The site on this DUF732 domain-containing protein from Synechococcales posed a mixed chemical problem. A binder had to cover a largely nonpolar helical surface while also providing partners for the charged side chains around it and for the exposed backbone of the C-terminal tail.

Target sequence: MRSLRLGLAVVLGLATAFSGSSAIAASALLESVKQNPQVAKSLCAEFRKLNSQGVRSSSPQAIAMVARRQGISPSDAEIVITYVVGLHCPDVR

Starting antibody Fv: VH: EVQLQQSGPELVKPGASVKMSCKASGYSFYNSYIHWVKQKPGQGLEWIGYIDPDNGKTKYNEKFKGKATLTSDKSSSTAYMELSSLASEDSAVYYCARGFRYLSPDYWGQGTLVTVSA VL: NIMMTQSPSSLAVSAGEKVTMSCKSSQSLLRSSNGLTYLAWYQQKPGQSPKLLIYWASNRFSGVPDRFTGSGSGTDFTLTISSVQAEDLAVYYCHQDYSGSTFGGGTKLEIK

Folding the sequences together gives this model.
């Protein structure tokens, strides 16, 4: 449950919802990754692990892994990978 | 450390060709594009084109089709640009820069000065 | 072809002043399929290569001081320097890579 914003009795029918972030545009997800450097570091570590197994960060396997873990489309996952590899771990293959 | 090291200055005669290089280090060469950009003295930046080293595909600014030819060599992590039929308007600094499908060029080489002198 | 128009072509300000410069594209740089705006700002100091300042219209590149702010959307973009420093003497270029690649004509910033 996301925090309630109200400190006063205001409106009956206040709805709290956990948002499914799978529909978030790539720019919104990228902003989240930028604000939390541990997410970028974790992804870099996963890509290096895949690299040790002969799997490139641009591969369908890497794209599918990011898409599943972040709850985003494969195309949005490719954008996240490009950002993370390009700007946070350029050594990743 | 991402670096792009360009070949040294060229002094050439009109009508000749020149081929310059851009050697990449500190990243996986075939995960990014190499862009080429022209800058005449005291003037702005003009995009020439890019090459994708992973598959050799190129895209050119229409103005430079037939003037510039972009190639790359994965084994040496080096991109090349050849300029043909040189004329005085080709005198400029030529930069290479690392870019991506979704990201503007981030790291630039130091530039290669080409001087076309009769 | 996407045209990029920068204004002013040059300006001079004193250190500590706020500077705003404009970039206009001939068509929208927003790709609706991925939500990205393909607009960047570059700084080129005398005798140096261009350096990336801002990508995706408003994201600062690594190591860029927070006095540099990119803003705008669609076709109208702004680079703001909140308190200009002496080392900010440069030409500033906007750039699109929505379709091909185009640089604006540049804005020359002088300090004094």
């Amino acid at each position: 449950m996301r925090s309630l914003r109200l400190g006063l009795a205001v409106v009956l029918g206040l709805a709290t919802a956990f948002s499914g972030s799978s529909a978030i545009a790539a720019s919104a997800l990228l902003e989240s990754v930028k604000q939390n450097p541990q997410v970028a570091k974790s992804l870099c570590a996963e890509f290096r692990k895949l690299n040790s197994q002969g799997v490139r960060s641009s591969s369908p396997q890497a794209i599918a892994m990011v898409a599943r873990r972040q709850g985003i489309s494969p195309s949005d996952a490719e954008i996240v990978i490009t950002y993370v590899v390009g700007l946070h771990c350029p050594d990743v293959r | 450390e991402v670096q792009l090291q360009q070949s040294g200055p060229e002094l050439v005669k009109p009508g000749a060709s020149v081929k310059m290089s851009c050697k990449a280090s500190g990243y996986s060469f075939y995960n990014s594009y190499i862009h080429w950009v022209k800058q005449k003295p005291g003037q702005g930046l003009e995009w020439i084109g890019y090459i994708d080293p992973d598959n050799g595909k190129t895209k050119y600014n229409e103005k430079f089709k037939g003037k510039a030819t972009l190639t790359s060599d994965k084994s040496s992590s080096t991109a090349y640009m050849e300029l043909s039929s040189l004329a005085s308007e080709d005198s400029a600094v030529y930069y290479c820069a690392r870019g991506f499908r979704y990201l503007s060029p981030d790291y630039w080489g130091q530039g290669t000065l080409v001087t076309v002198s009769a | 072809n996407i045209m990029m128009t920068q204004s002013p072509s040059s300006l001079a300000v004193s250190a500590g002043e706020k500077v705003t410069m404009s970039c206009k594209s001939s068509q929208s740089l927003l790709r609706s399929s991925n939500g990205l705006t393909y607009l960047a700002w570059y700084q080129q100091k005398p005798g140096q290569s261009p350096k990336l300042l801002i990508y995706w219209a408003s994201n600062r590149f690594s190591g860029v001081p927070d006095r540099f702010t990119g803003s705008g959307s669609g076709t109208d973009f702004t680079l703001t320097i909140s308190s200009v420093q002496a080392e900010d003497l440069a030409v500033y270029y906007c750039h699109q890579d929505y379709s091909g690649s185009t640089f604006g004509g540049g804005t020359k910033l002088e300090i004094k």

Every structure and every judgment about binding here was predicted by computer, and none was measured. Residues are numbered sequentially along each chain, not by an antibody scheme. Binder residues are marked heavy or light, and all others belong to the target.

In the starting model, heavy CDR-H3 lay across the target helix bearing Glu78, Ile79, Thr82, Tyr83, Gly86 and Leu87. The light chain shared that surface and reached Leu30 and Lys34. Heavy CDR-H1 ran along the tail from Pro90 to Val92, and heavy Asp54 formed a salt bridge with Arg56. Each variant was compared with the parent sequence, meaning the best design up to that point.

The first variant carried light Leu36Ile, at a CDR-L1 position where leucine rested against target Ile79. It ranked far lower and was dropped. The model could not place it reliably on the target, so the cause is uncertain. Isoleucine is as nonpolar as leucine but branches nearer the backbone, which suggests that shape mattered here.

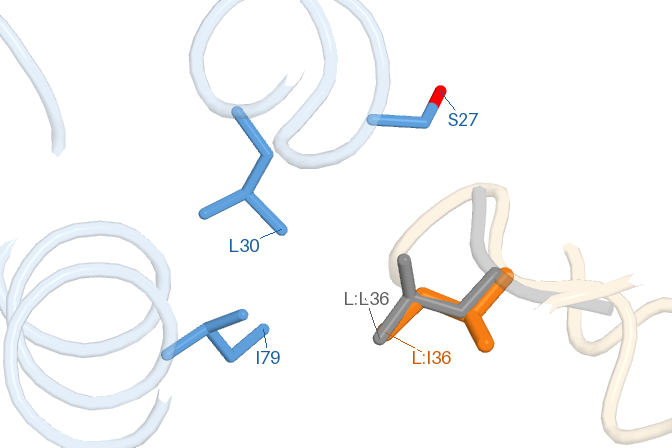
Light Leu36Ile is laid onto the parent's pose near target Ser27, Leu30 and Ile79, with the old side chain gray, the new one orange and target residues blue. Only one of the repeated predictions is pictured each time, with dashes for its possible hydrogen bonds; the description keeps to bonds found in a majority of the models.

Heavy Leu103His/light Tyr55Gly changed a CDR-H3 residue and a framework residue that both touched Tyr83 and Leu87, with the leucine also reaching Thr82. The pair came out far behind in the prediction and was not kept. No dependable pose emerged. A more polar ring and a deleted side chain probably left this nonpolar patch poorly covered, though the two effects could not be separated.

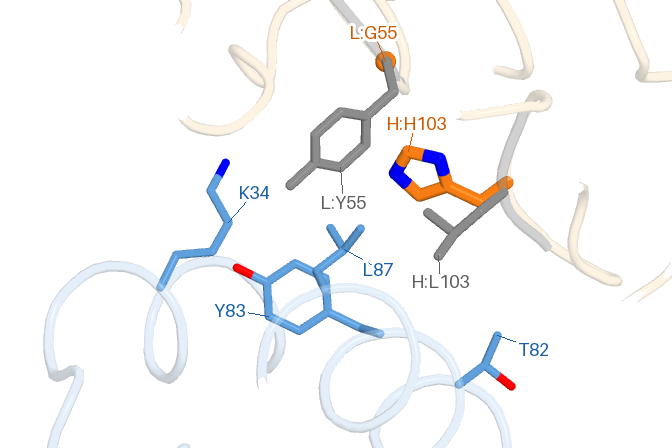
Heavy Leu103His/light Tyr55Gly is overlaid on the parent's pose beside target Lys34, Thr82, Tyr83 and Leu87.

Next came heavy Asn31Tyr/light Tyr55Asp. The CDR-H1 asparagine had hydrogen-bonded to Arg56 and the backbone of Val92, while the framework tyrosine covered Tyr83 and Leu87. By the model, this variant was much less likely to bind, and the parent sequence stood. Its placement was unreliable. A bulky ring may have crowded the tail, or a carboxylate may have been costly to bury against the helix.

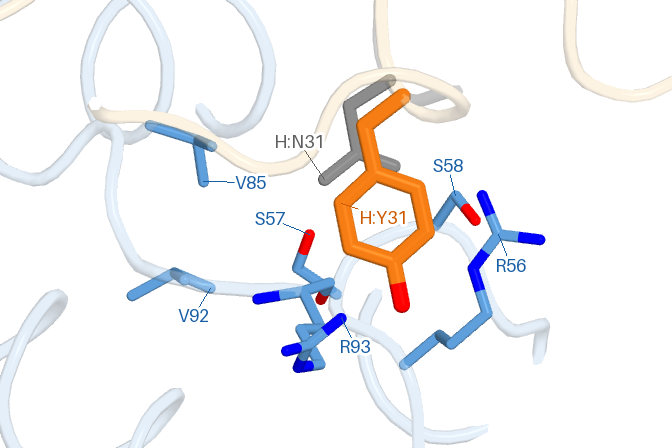
Heavy Asn31Tyr is laid onto the parent's pose among target residues including Arg56, Val85, Val92 and Arg93.

Heavy Gly26Met/light Gly35Tyr added side chains in CDR-H1 and CDR-L1, where the glycines only grazed Pro90 and Ser27, respectively. It ranked lower and was set aside. Without a trustworthy pose, no new contacts could be assigned. Glycine permits tight turns and close approaches, and either loop may have had trouble accommodating a large replacement.

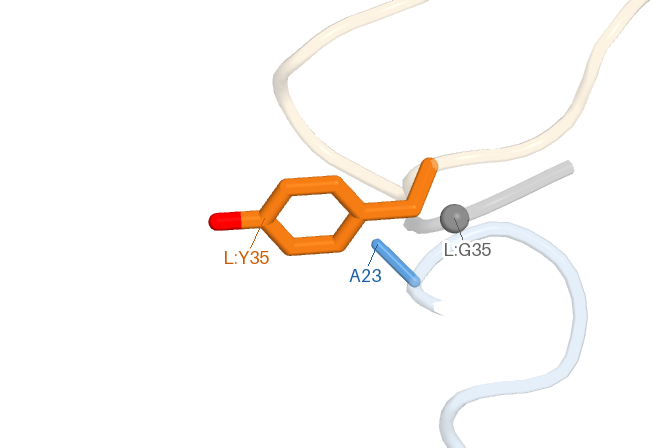
Light Gly35Tyr is shown with target Ala23.

Heavy Gly26Leu changed only the glycine at the edge of Pro90. The prediction put it far behind the parent sequence, which was retained. Again the complex was poorly defined, but this time the loss belonged to one position. A bulky nonpolar side chain there plausibly disturbed the stretch of CDR-H1 that met the tail.

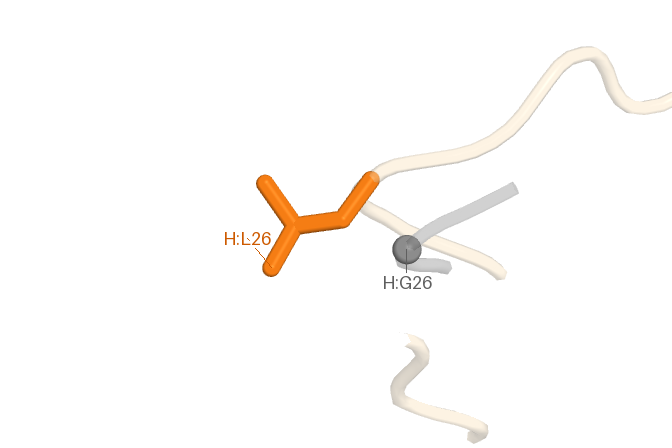
Heavy Gly26Leu is shown with no target residue near enough to draw.

Heavy Leu103Phe put an aromatic ring where leucine had contacted Thr82, Tyr83 and Leu87. This variant ranked higher and became the parent sequence. The phenylalanine lay against Tyr83 and Leu87, so it had reached no new partner. Its broad, flat, nonpolar face probably fitted the existing patch better. The earlier histidine was more polar, but its accompanying edit prevented a clean comparison.

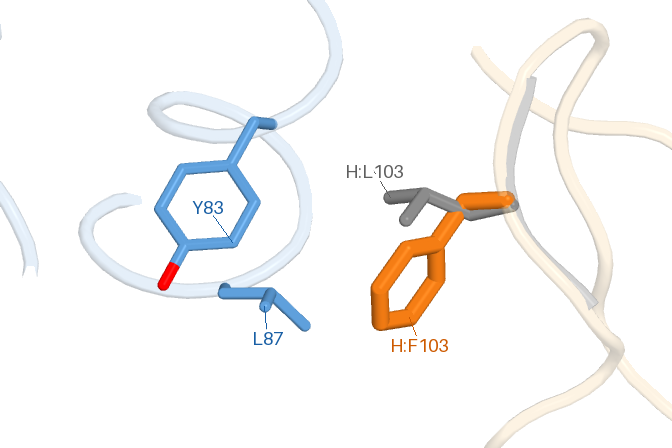
Heavy Leu103Phe is shown by target Tyr83 and Leu87, with the old binder laid onto the new pose.

Heavy Tyr27His/heavy Asn31Pro altered CDR-H1, where the tyrosine leaned on Pro90 and the asparagine bonded to Arg56 and the Val92 backbone. The model judged it much less likely to bind, and both edits were discarded. No convincing pose was found. Proline lacks the side-chain amide and restricts the backbone, while histidine offers a smaller packing surface than tyrosine, so either could have contributed.

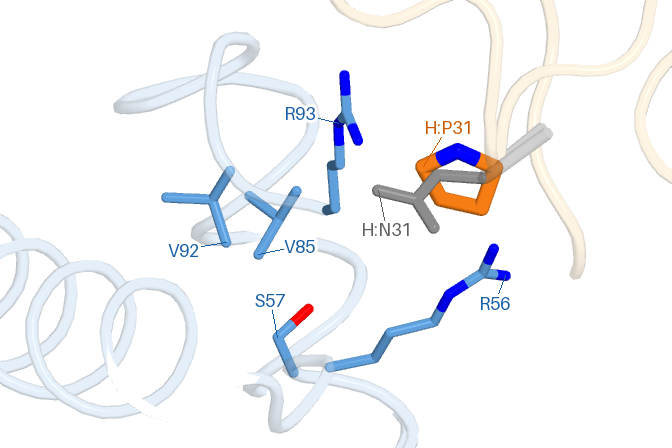
Heavy Asn31Pro appears with target Arg56, Ser57, Val85, Val92 and Arg93.

In CDR-L2, light Asn59Asp replaced an amide that had hydrogen-bonded to Lys34. It came out ahead in the prediction and was carried forward with heavy Phe103. The aspartate formed a salt bridge with the same lysine. The likely benefit was a complementary charge added with almost no change in shape, at a position already within reach of its partner.

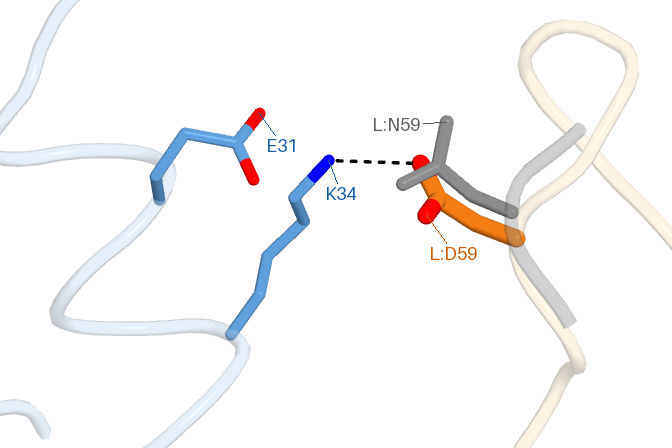
Light Asn59Asp is shown beside target Glu31 and Lys34.

Heavy Ser28Arg/heavy Tyr102Val involved both the tail and the helix. The serine had hydrogen-bonded to the backbone of Pro90, Asp91 and Val92 and touched Arg93. The CDR-H3 tyrosine had hydrogen-bonded to Glu78 and lain across it, Ile79 and Thr82. The variant ranked far lower and went no further. It could not be positioned with confidence. Arginine may have crowded the tail or repelled Arg93, and valine lacked the tyrosine's reach and hydroxyl, but neither edit was tested alone.

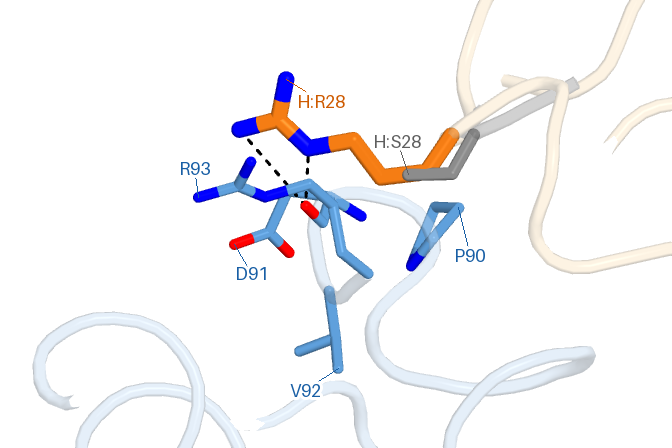
Heavy Ser28Arg is shown along target Pro90, Asp91, Val92 and Arg93.

Heavy Arg98Leu, at the base of CDR-H3, replaced a side chain that donated a hydrogen bond to the Gly86 backbone. Binding became much less likely by the model, so the arginine stayed. The leucine made no consistent target contact, and the antibody adopted a different pose. Backbone carbonyls near a helix end often have spare bonding capacity, and the arginine probably helped orient the antibody by using one.

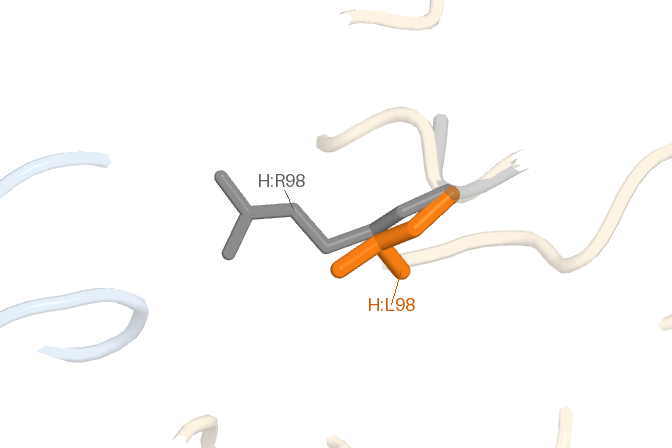
Heavy Arg98Leu is shown with the old binder laid onto the new pose and no target residue close enough to draw.

Light Asn34Pro changed a CDR-L1 residue that sat against Ile79. It fell behind in the prediction and was not adopted. Proline still touched Ile79, so the contacts did not explain the loss. A less suitable loop conformation is one possibility.

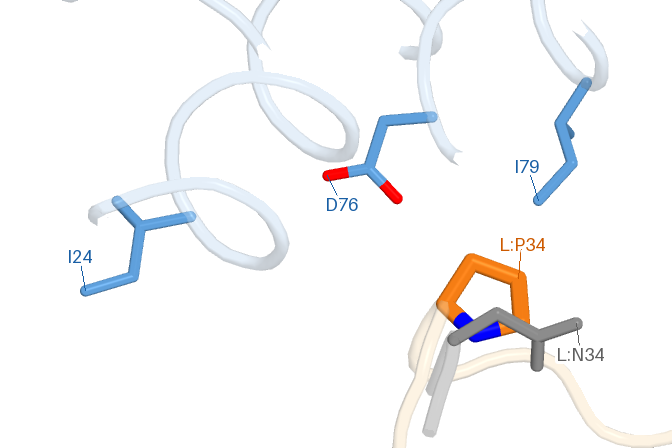
Light Asn34Pro appears with target Ile24, Asp76 and Ile79.

One position earlier, light Ser33Ala removed the hydroxyl from a serine that only brushed Ile24. The ranking was essentially unchanged, and the parent sequence remained. Alanine had no persistent target contact, while elsewhere heavy Tyr30 gained one with Arg93. The hydroxyl apparently contributed little.

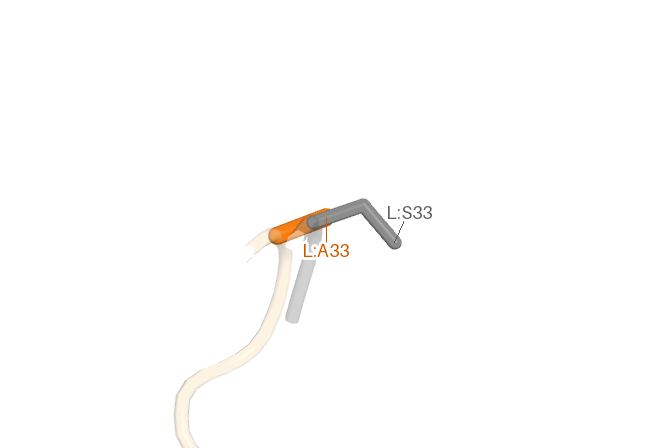
Light Ser33Ala is shown without target residues, as none lies close enough.

Heavy Phe100Leu/light Leu30Phe paired a CDR-H3 edit, where phenylalanine covered Thr82 and Gly86, with a CDR-L1 edit at a residue lacking any stable target contact. The model rated it more likely to bind, and both edits entered the parent sequence. Heavy Leu100 now met Gly86 and Leu87, light Phe30 still had no regular partner, and light Tyr55 lost a hydrogen bond to Tyr83. The leucine may have fitted the helix end better, or the new phenylalanine may have supported its own loop. The gain could be credited only to the pair.

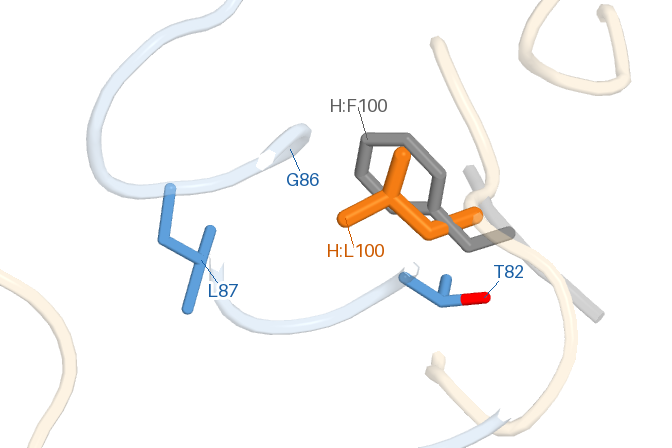
Heavy Phe100Leu is shown against target Thr82, Gly86 and Leu87.

Heavy Gly26Ser/heavy Tyr30Asp returned to CDR-H1, where the glycine skimmed Pro90 and the tyrosine rested on Arg56. It finished about level with the parent sequence and was not taken forward. Serine stayed at the fringe of Pro90, aspartate formed a salt bridge with Arg93, and light Tyr55 lost its packing against Tyr83. The new charge pair may simply have offset the lost packing. The tolerance of serine suggested that bulk, more than the loss of glycine itself, had been the earlier difficulty at heavy position 26.

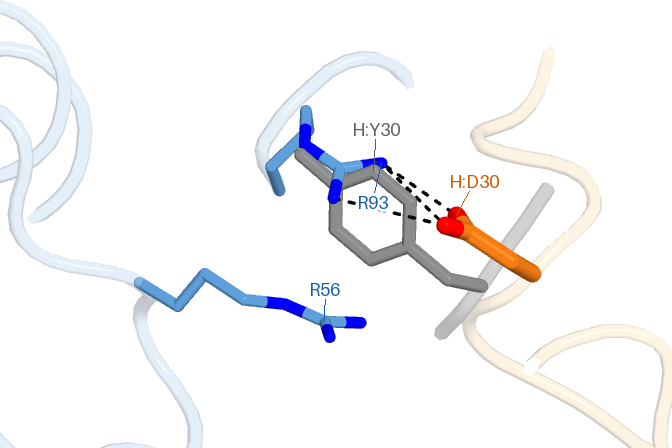
Heavy Tyr30Asp is shown with target Arg56 and Arg93.

Heavy Asn31Lys exchanged the amide that linked Arg56 and the Val92 backbone for a long, positive side chain. It ranked lower, and asparagine was kept. Lysine lay against Arg93 and made neither hydrogen bond. Elsewhere, heavy Phe103 gained contact with target Leu30 and Ile79, and light Asp59 bonded to Ser27, but light Asn34 left Ile79 while light Tyr55 and light Trp56 left Tyr83. The short, neutral amide probably held the tail in a way that lysine could not, consistent with the earlier paired edits to tyrosine and proline.

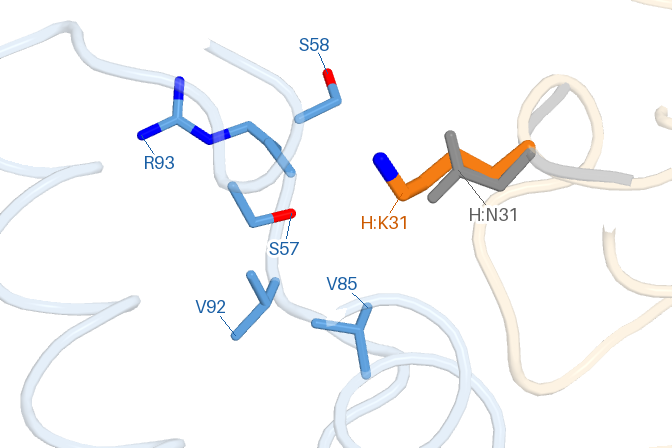
Heavy Asn31Lys is shown near target Ser57, Ser58, Val85, Val92 and Arg93, with the old binder laid onto the new pose.

The best design overall carried heavy Phe100Leu/heavy Leu103Phe/light Leu30Phe/light Asn59Asp. It ranked far higher than the starting antibody, and its interface was predicted with confidence.

Final sequence: VH: EVQLQQSGPELVKPGASVKMSCKASGYSFYNSYIHWVKQKPGQGLEWIGYIDPDNGKTKYNEKFKGKATLTSDKSSSTAYMELSSLASEDSAVYYCARGLRYFSPDYWGQGTLVTVSA VL: NIMMTQSPSSLAVSAGEKVTMSCKSSQSLFRSSNGLTYLAWYQQKPGQSPKLLIYWASDRFSGVPDRFTGSGSGTDFTLTISSVQAEDLAVYYCHQDYSGSTFGGGTKLEIK

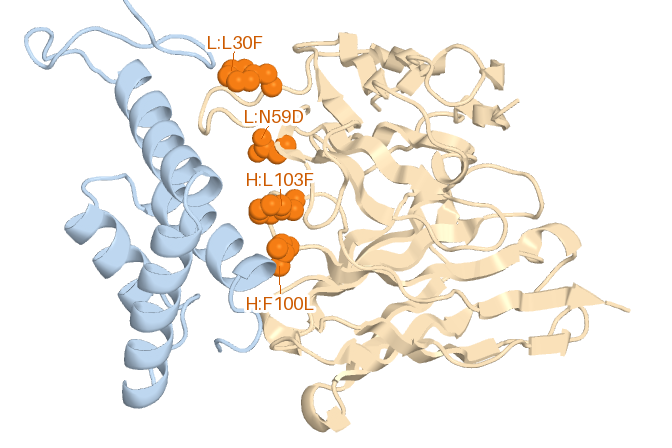
The whole final complex is shown with the target pale blue, the binder pale orange and the side chains that differ from the start as orange spheres.

On this target, the predictions favored closely fitted nonpolar cover over the helix. Phenylalanine was preferred to leucine at heavy 103, and in the final model it lay on Thr82 and Tyr83. Heavy Leu100, favored together with light Phe30, covered Gly86 and Leu87. Heavy Tyr102, light Tyr55 and light Trp56 supplied further aromatic surface, and light Leu36 met Ile79.

Around that core, the predictions favored well-placed polar partners. Heavy Arg98 bonded to the Gly86 backbone, and the short side chains of heavy Ser28 and heavy Asn31 lined the tail, with heavy Tyr27 against Pro90. Aspartate at light 59 suited Lys34 despite the like charge of nearby Glu31. The salt bridges from heavy Asp54 to Arg56 and from heavy Arg101 to Glu78 persisted but were never tested.

The clearest things to avoid, by the model, were nonpolar bulk at heavy 26, lysine at heavy 31, leucine at heavy 98, proline at light 34 and even isoleucine at light 36. Replacing heavy Tyr27, heavy Ser28, heavy Tyr102 or light Tyr55 also looked unfavorable, although that evidence came only from paired edits.